Computed binding of a two-helix minibinder to plastocyanin

The target is plastocyanin from Sulfitobacter, and the binder is a 72-residue minibinder.

Target sequence: MLSKFFLRAATTAAALTCIAGSASAETYRIIMLDYTFFPEISFVQPGDVVIFDNASGQSRDIKADDESWEVRDIGAGTEKSLTIVEGMPNKFISVVPSAGDPAADENGNIQVVGTLNFSVQN
Starting binder sequence: SLSAEERERAEREFRELRAQALRALLGLKFRGASREKLRRHVEFVERYFEEQFGGRVDLSALRIIREAVLGN

Computed backbone of the complex, before any changes:
Amino acid sequence: MLSKFFLRAATTAAALTCIAGSASAETYRIIMLDYTFFPEISFVQPGDVVIFDNASGQSRDIKADDESWEVRDIGAGTEKSLTIVEGMPNKFISVVPSAGDPAADENGNIQVVGTLNFSVQN
Amino acid sequence: SLSAEERERAEREFRELRAQALRALLGLKFRGASREKLRRHVEFVERYFEEQFGGRVDLSALRIIREAVLGN
Repeated sequence: MLSKFFLRAATTAAALTCIAGSASAETYRIIMLDYTFFPEISFVQPGDVVIFDNASGQSRDIKADDESWEVRDIGAGTEKSLTIVEGMPNKFISVVPSAGDPAADENGNIQVVGTLNFSVQN
Repeated sequence: SLSAEERERAEREFRELRAQALRALLGLKFRGASREKLRRHVEFVERYFEEQFGGRVDLSALRIIREAVLGN
């Protein structure tokens, strides 16, 4: 019963995707590791959705380099999303308290940087 | 089913991201991260690859990451 309904719905959706002019949003995952984003560079277009998946052991915030957007309170082991819009800067950061780490800045923080790349391949 | 061109692109992307993931996780290891933290990170990375590349590429090469990061 359920699989039969899913098959019918999927077939109908596939037929509708042939309509010209419909935007096709993609969903991308970015894993938040302790000291890096993975992938470090995400190739996106306006309308895409980015899911920030927090693999670190602490709650994290992410903000645009120019502070035009932010995603706050991403709990350990949880995720939150960001819809990509035109005009977003290329860089985003997460400031991680890391007192005692040799890589920490003068305030005891490590800045983890990721990149949104809006380039269209050939 | 994937075209040959699509399969080749997926294989190339997989190799590039696997190398990036390995560098990131080894960096964390050499910074002195605990084994538990390393295991968590490896599990998230493996799940990422399973979700993004499952059925498109042979994922057996992911064991290189787990062995290098957790096997020492």

Each effect reported here rests on how a structure prediction model scored the interface; structures and outcomes alike were computed, not measured.

The first variant carried a single replacement, F44R, in the binder's second helix, with the starting design as the baseline. Its predicted binding was stronger, and it became the new baseline. Phe44 had packed on the target's Ile31, Asp53, Asn54 and Ala55. Arg44 kept contact with Ile31 and Ala55 and formed a salt bridge with Asp53, although it also sat near the like-charged Arg29 of the target. The gain plausibly reflects the pairing of opposite charges at Asp53.

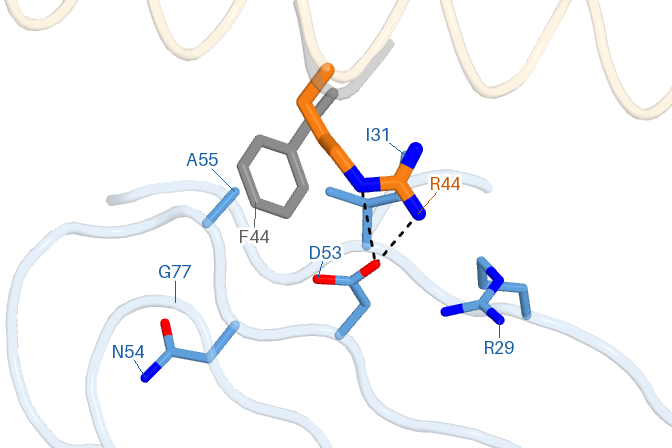
Close-up of F44R with target residues Arg29, Ile31, Asp53, Asn54, Ala55 and Gly77; the old side chain is gray, the new one orange and the target blue. Only one of the repeated predictions is pictured each time, with dashes for its possible hydrogen bonds; the discussion ignores those that don't recur across predictions.

The next variant combined E6Y/A21K in helix 1 with E51K in helix 2. Computed binding went down by a large margin, and the baseline was kept. Ala21 had rested against the target's Phe38, Glu51 had made only marginal contact with Arg29, and Glu6 had no lasting contact. None of the three new side chains was placed reliably. A long, charged lysine is probably a poor substitute for a small alanine against Phe38, but the three effects cannot be separated.

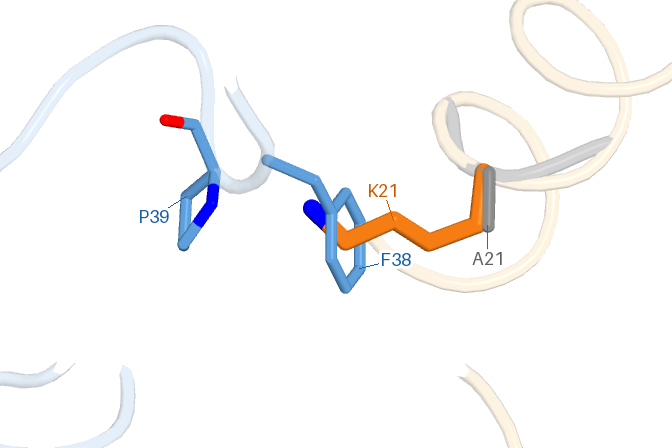
Close-up of A21K, with the variant laid onto the earlier design's pose, showing target residues Phe38 and Pro39.

Two helix 1 positions changed together in Q20H/R31P, and the variant came out far behind in the prediction, leaving the baseline in place. Gln20 had packed on Phe38 and Glu40 of the target and hydrogen-bonded to the backbone of Glu40; Arg31 had packed on Tyr35 and paired with Asp101. Neither replacement had a dependable modelled position. Proline tends to disrupt helices and carries no charge for Asp101, a likely but unisolated cause.

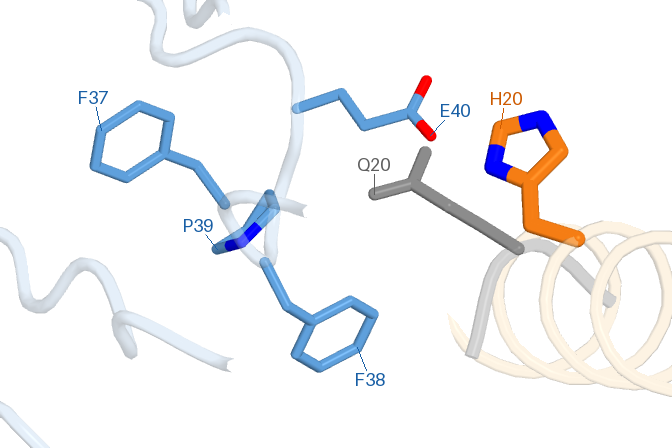
Close-up of Q20H, with the variant laid onto the earlier design's pose, showing target residues Phe37, Phe38, Pro39 and Glu40.

With E16Q/A21F/R31M, all in helix 1, predicted affinity fell, and the baseline stood. Position 16 touched nothing before or after, and Phe21 still packed on Phe38. Met31 kept its contact with Tyr35 but lost the salt bridge to Asp101, and elsewhere the hydrogen bond from Gln20 to the backbone of Glu40 disappeared. A new salt bridge between the binder's Arg40 and the target's Asp34 did not make up the difference. The missing charge at position 31 may have contributed.

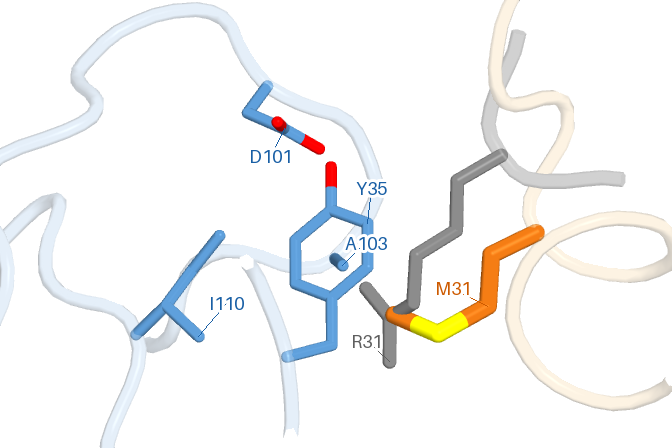
Close-up of R31M with target residues Tyr35, Asp101, Ala103 and Ile110.

Q52M, near the end of helix 2, was predicted to weaken binding, so the baseline remained. Gln52 had packed on the target's Leu2, whereas Met52 made no lasting contact. Methionine is itself hydrophobic, so side-chain character alone does not explain why the contact with leucine was lost.

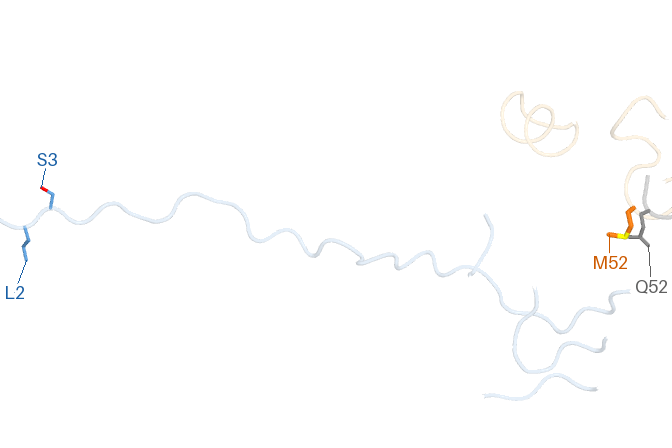
Close-up of Q52M with target residues Leu2 and Ser3.

Y48Q, in the middle of helix 2, made predicted binding much weaker and was not carried forward. Tyr48 had covered Ile31, Phe38 and Pro39 of the target, while Gln48 could not be placed with confidence. As the only replacement, it can be held responsible: a polar, non-aromatic side chain is probably a poor match for this hydrophobic patch.

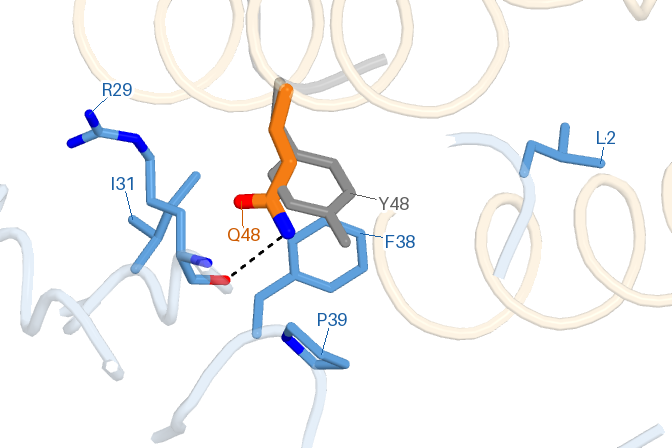
Close-up of Y48Q with target residues Leu2, Arg29, Ile31, Phe38 and Pro39.

The variant E16L/K37E altered one position in each helix. It fell far behind in the prediction, and the baseline was retained. Position 16 again had no contact in either form. Lys37, at the start of helix 2, had formed a salt bridge with the target's Asp34; Glu37 put a second negative charge beside it. Repulsion between like charges is the likely reason for the drop.

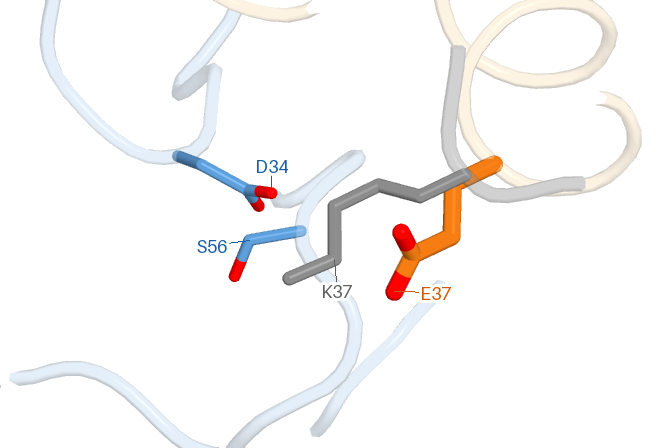
Close-up of K37E with target residues Asp34 and Ser56.

A21V/A24E, both in helix 1, gave a large predicted loss of affinity, and the baseline did not change. Ala21 had packed on Phe38 and Ala24 on Thr36, but neither new side chain had a trustworthy modelled position. Both replacements are bulkier than alanine, which may have disturbed a close fit, though the pair does not show which mattered more.

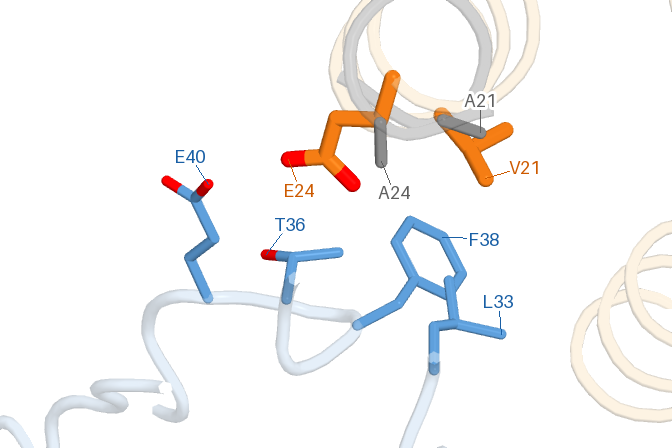
Close-up of A24E and A21V with target residues Leu33, Thr36, Phe38 and Glu40.

E16W/E51W left predicted binding about where it was, and the baseline was kept. Trp16 met nothing on the target, as Glu16 had not. Trp51, in helix 2, packed on Thr27, Tyr28 and Arg29, where Glu51 had scarcely reached Arg29. The modelled pose shifted, however, and Ala24 lost its contact with Thr36, so the added contact area may have been offset elsewhere.

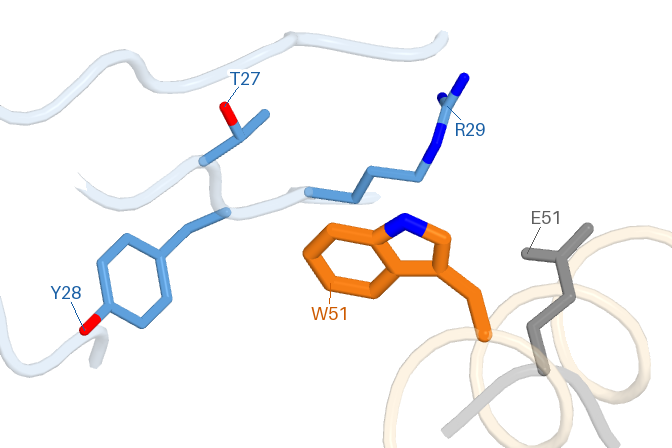
Close-up of E51W with target residues Thr27, Tyr28 and Arg29.

R31I tested the end of helix 1 alone. Computed binding went down sharply, and the baseline held. Ile31 still packed on Tyr35, but the salt bridge between Arg31 and the target's Asp101 was gone, as were contacts from Ala24 to Thr36 and from Leu28 to Asp34. Since the hydrophobic contact survived, the positive charge was probably the more important part of this side chain.

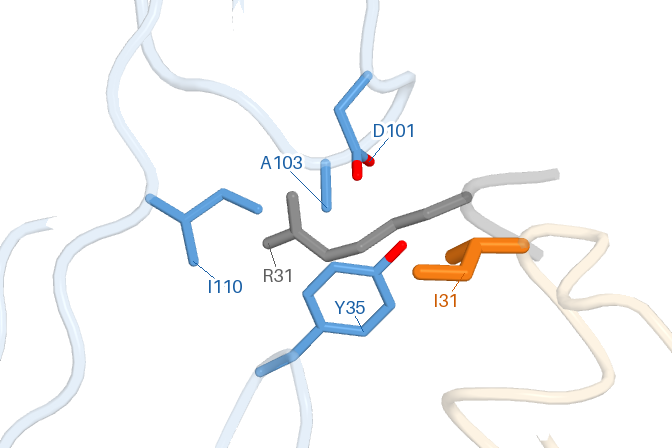
Close-up of R31I with target residues Tyr35, Asp101, Ala103 and Ile110.

In Q20E/A24F/F53W, two replacements fell in helix 1 and one in helix 2. The variant was predicted to bind far more weakly, and the baseline was unchanged. Gln20 had packed on Phe38 and Glu40 and hydrogen-bonded to the backbone of Glu40, Ala24 had touched Thr36, and Phe53 had no steady partner. All three new side chains were poorly defined in the model. A glutamate facing the target's Glu40 would be expected to meet like charge, but its share of the loss is unknown.

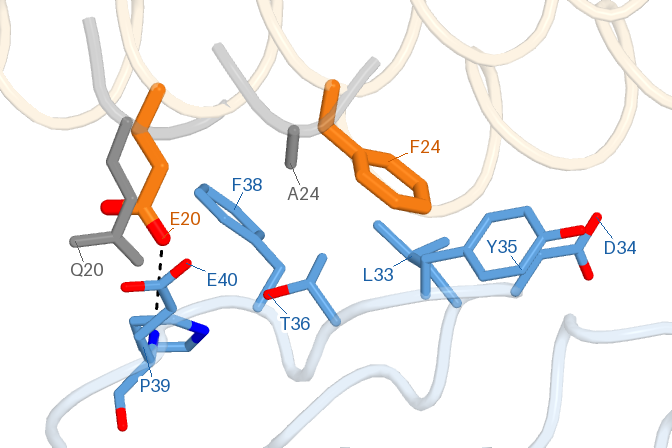
Close-up of Q20E and A24F with target residues Leu33, Asp34, Tyr35, Thr36, Phe38, Pro39 and Glu40.

Both replacements in H41M/Y48W lay in helix 2. Predicted affinity rose, and the variant became the new baseline. His41 had packed on Leu33 and hydrogen-bonded to the backbone of Asp34; Met41 gave up that bond but packed on Leu33 and Ala55. Trp48 kept the contacts of Tyr48 with Ile31, Phe38 and Pro39, and added packing on Arg29 and a hydrogen bond to its backbone. The larger aromatic surface probably suits this patch, although the two effects were not separated.

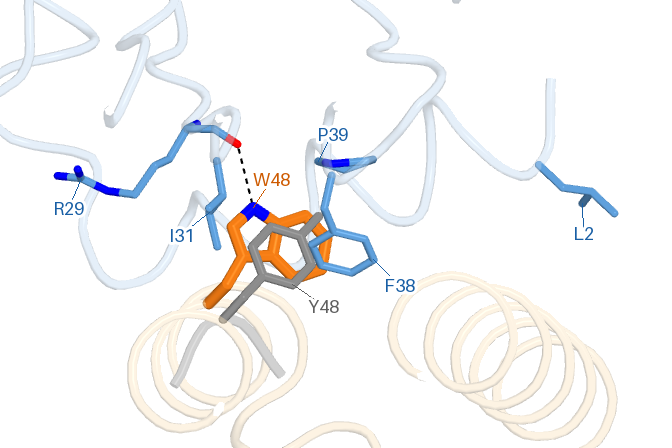
Close-up of Y48W with target residues Leu2, Arg29, Ile31, Phe38 and Pro39.

L17M/V45Q changed one residue in each helix, both near the target's Phe38. The result was a large drop in predicted binding, and the baseline stayed. Met17 packed on Phe38 and Pro39, where Leu17 had touched only Phe38, and Gln45 packed on Phe38 more firmly than Val45 had. The contacts therefore do not explain the loss.

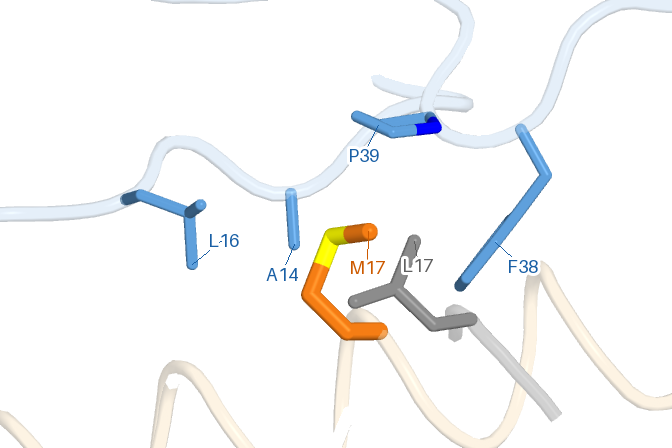
Close-up of L17M with target residues Ala14, Leu16, Phe38 and Pro39.

E50R, in helix 2, produced no real change in computed binding, and the baseline was kept. Neither Glu50 nor Arg50 had a lasting contact with the target, which fits the neutral result.

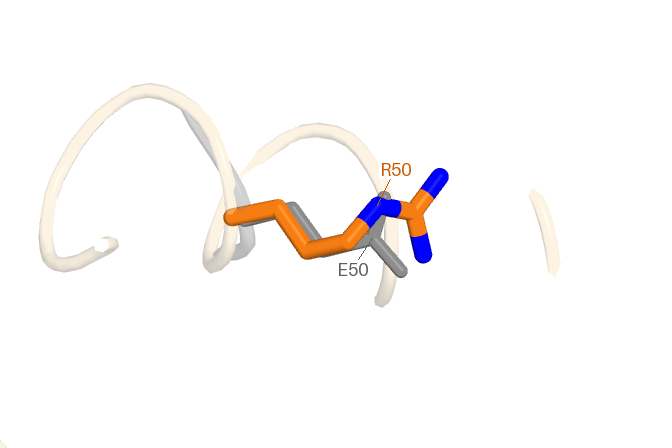
Close-up of E50R, with no target residue close enough to be drawn.

A33S/K37V/Q52N spanned the loop between the helices and both ends of helix 2. It came out ahead in the prediction and became the new baseline. Ser33 gained a hydrogen bond to the target's Asp34, which Ala33 could not make. Val37 gave up the salt bridge with Asp34 and packed on Ser56 and Gly57 instead. Binder Arg40 now packed on Ala55 and hydrogen-bonded to the backbone of Ala55 and Ser56. Position 52 had no steady contact before or after. The new polar contacts may have outweighed the lost charge pair, but no single replacement can be credited.

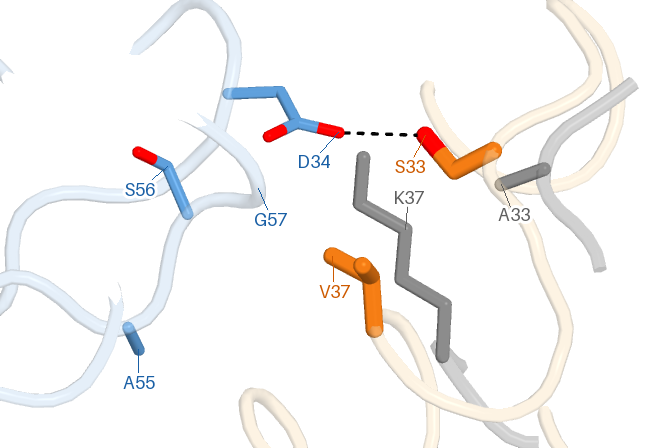
Close-up of K37V and A33S with target residues Asp34, Ala55, Ser56 and Gly57.

R31Y/R40Y removed an arginine from each helix. Predicted binding was far weaker, and the baseline remained. Tyr31 lost both the packing on Tyr35 and the salt bridge with Asp101. Tyr40 still touched Ala55 but lost the hydrogen bonds to the backbone of Ala55 and Ser56 and the contact with Gly77. Tyrosine has no positive charge to offer Asp101, a probable part of the loss.

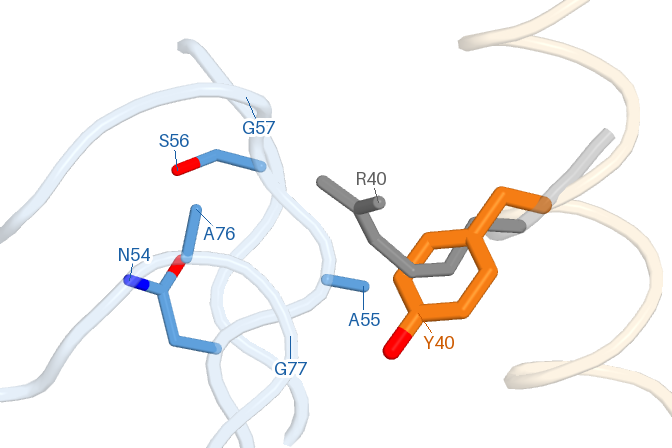
Close-up of R40Y with target residues Asn54, Ala55, Ser56, Gly57, Ala76 and Gly77.

M41Y/R44Y placed two tyrosines in helix 2, and computed binding fell steeply, so the baseline was not replaced. Met41 had packed on Leu33, Asp34 and Ala55. Arg44 had paired with Asp53, hydrogen-bonded to the backbone of Gly77 and packed on Ile31 and Ala55. Neither tyrosine was positioned reliably. Losing the charge opposite Asp53 probably hurt, though the two replacements were not tested apart.

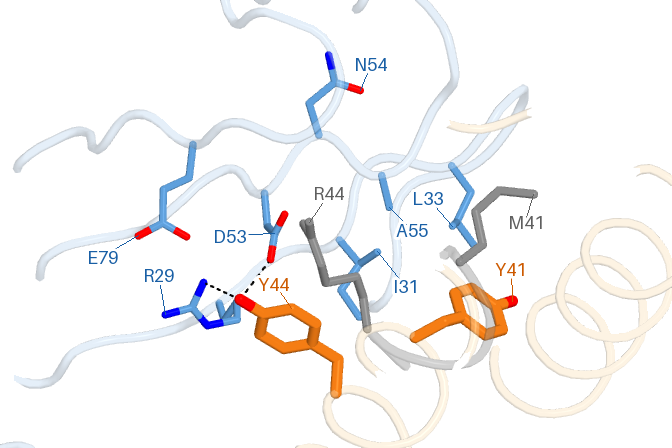
Close-up of R44Y and M41Y with target residues Arg29, Ile31, Leu33, Asp53, Asn54, Ala55 and Glu79.

The best design overall was therefore the A33S/K37V/Q52N variant, which also carried F44R and H41M/Y48W. Its predicted binding was far stronger than that of the starting design.

Final binder sequence: SLSAEERERAEREFRELRAQALRALLGLKFRGSSREVLRRMVERVERWFEENFGGRVDLSALRIIREAVLGN

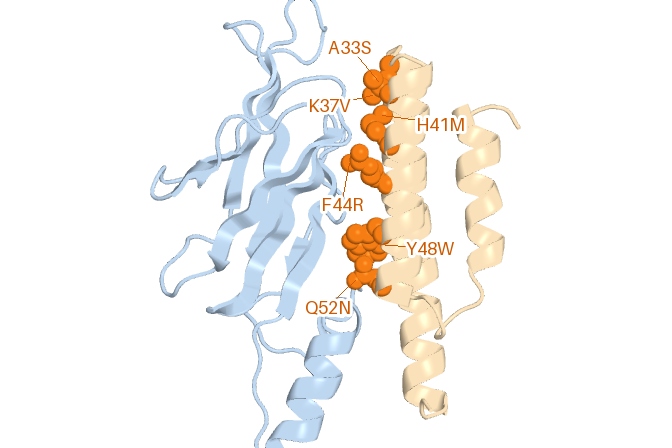
The whole final complex, with the target pale blue, the binder pale orange and the side chains that differ from the start shown as orange spheres.

For this target, the predictions favor a hydrophobic center flanked by well-placed positive charges. Around Ile31, Phe38 and Pro39, they favor a large aromatic side chain at binder position 48: glutamine alone was costly there, and tryptophan appeared in an improved pair. Arginine is favored at position 31, near Asp101, where every alternative tried fell behind, including isoleucine alone. It is also favored at position 44, opposite Asp53, where it improved on phenylalanine by itself. Arginine at 40 and methionine at 41 look useful, but the evidence comes from combined replacements. The same caution applies to small alanines at 21 and 24, glutamine at 20, and leucine at 17 with valine at 45. Near Asp34, a negative charge at position 37 is best avoided; valine there and serine at 33 were part of an improved combination. Positions 16 and 50 made no steady contact and offer little evident leverage.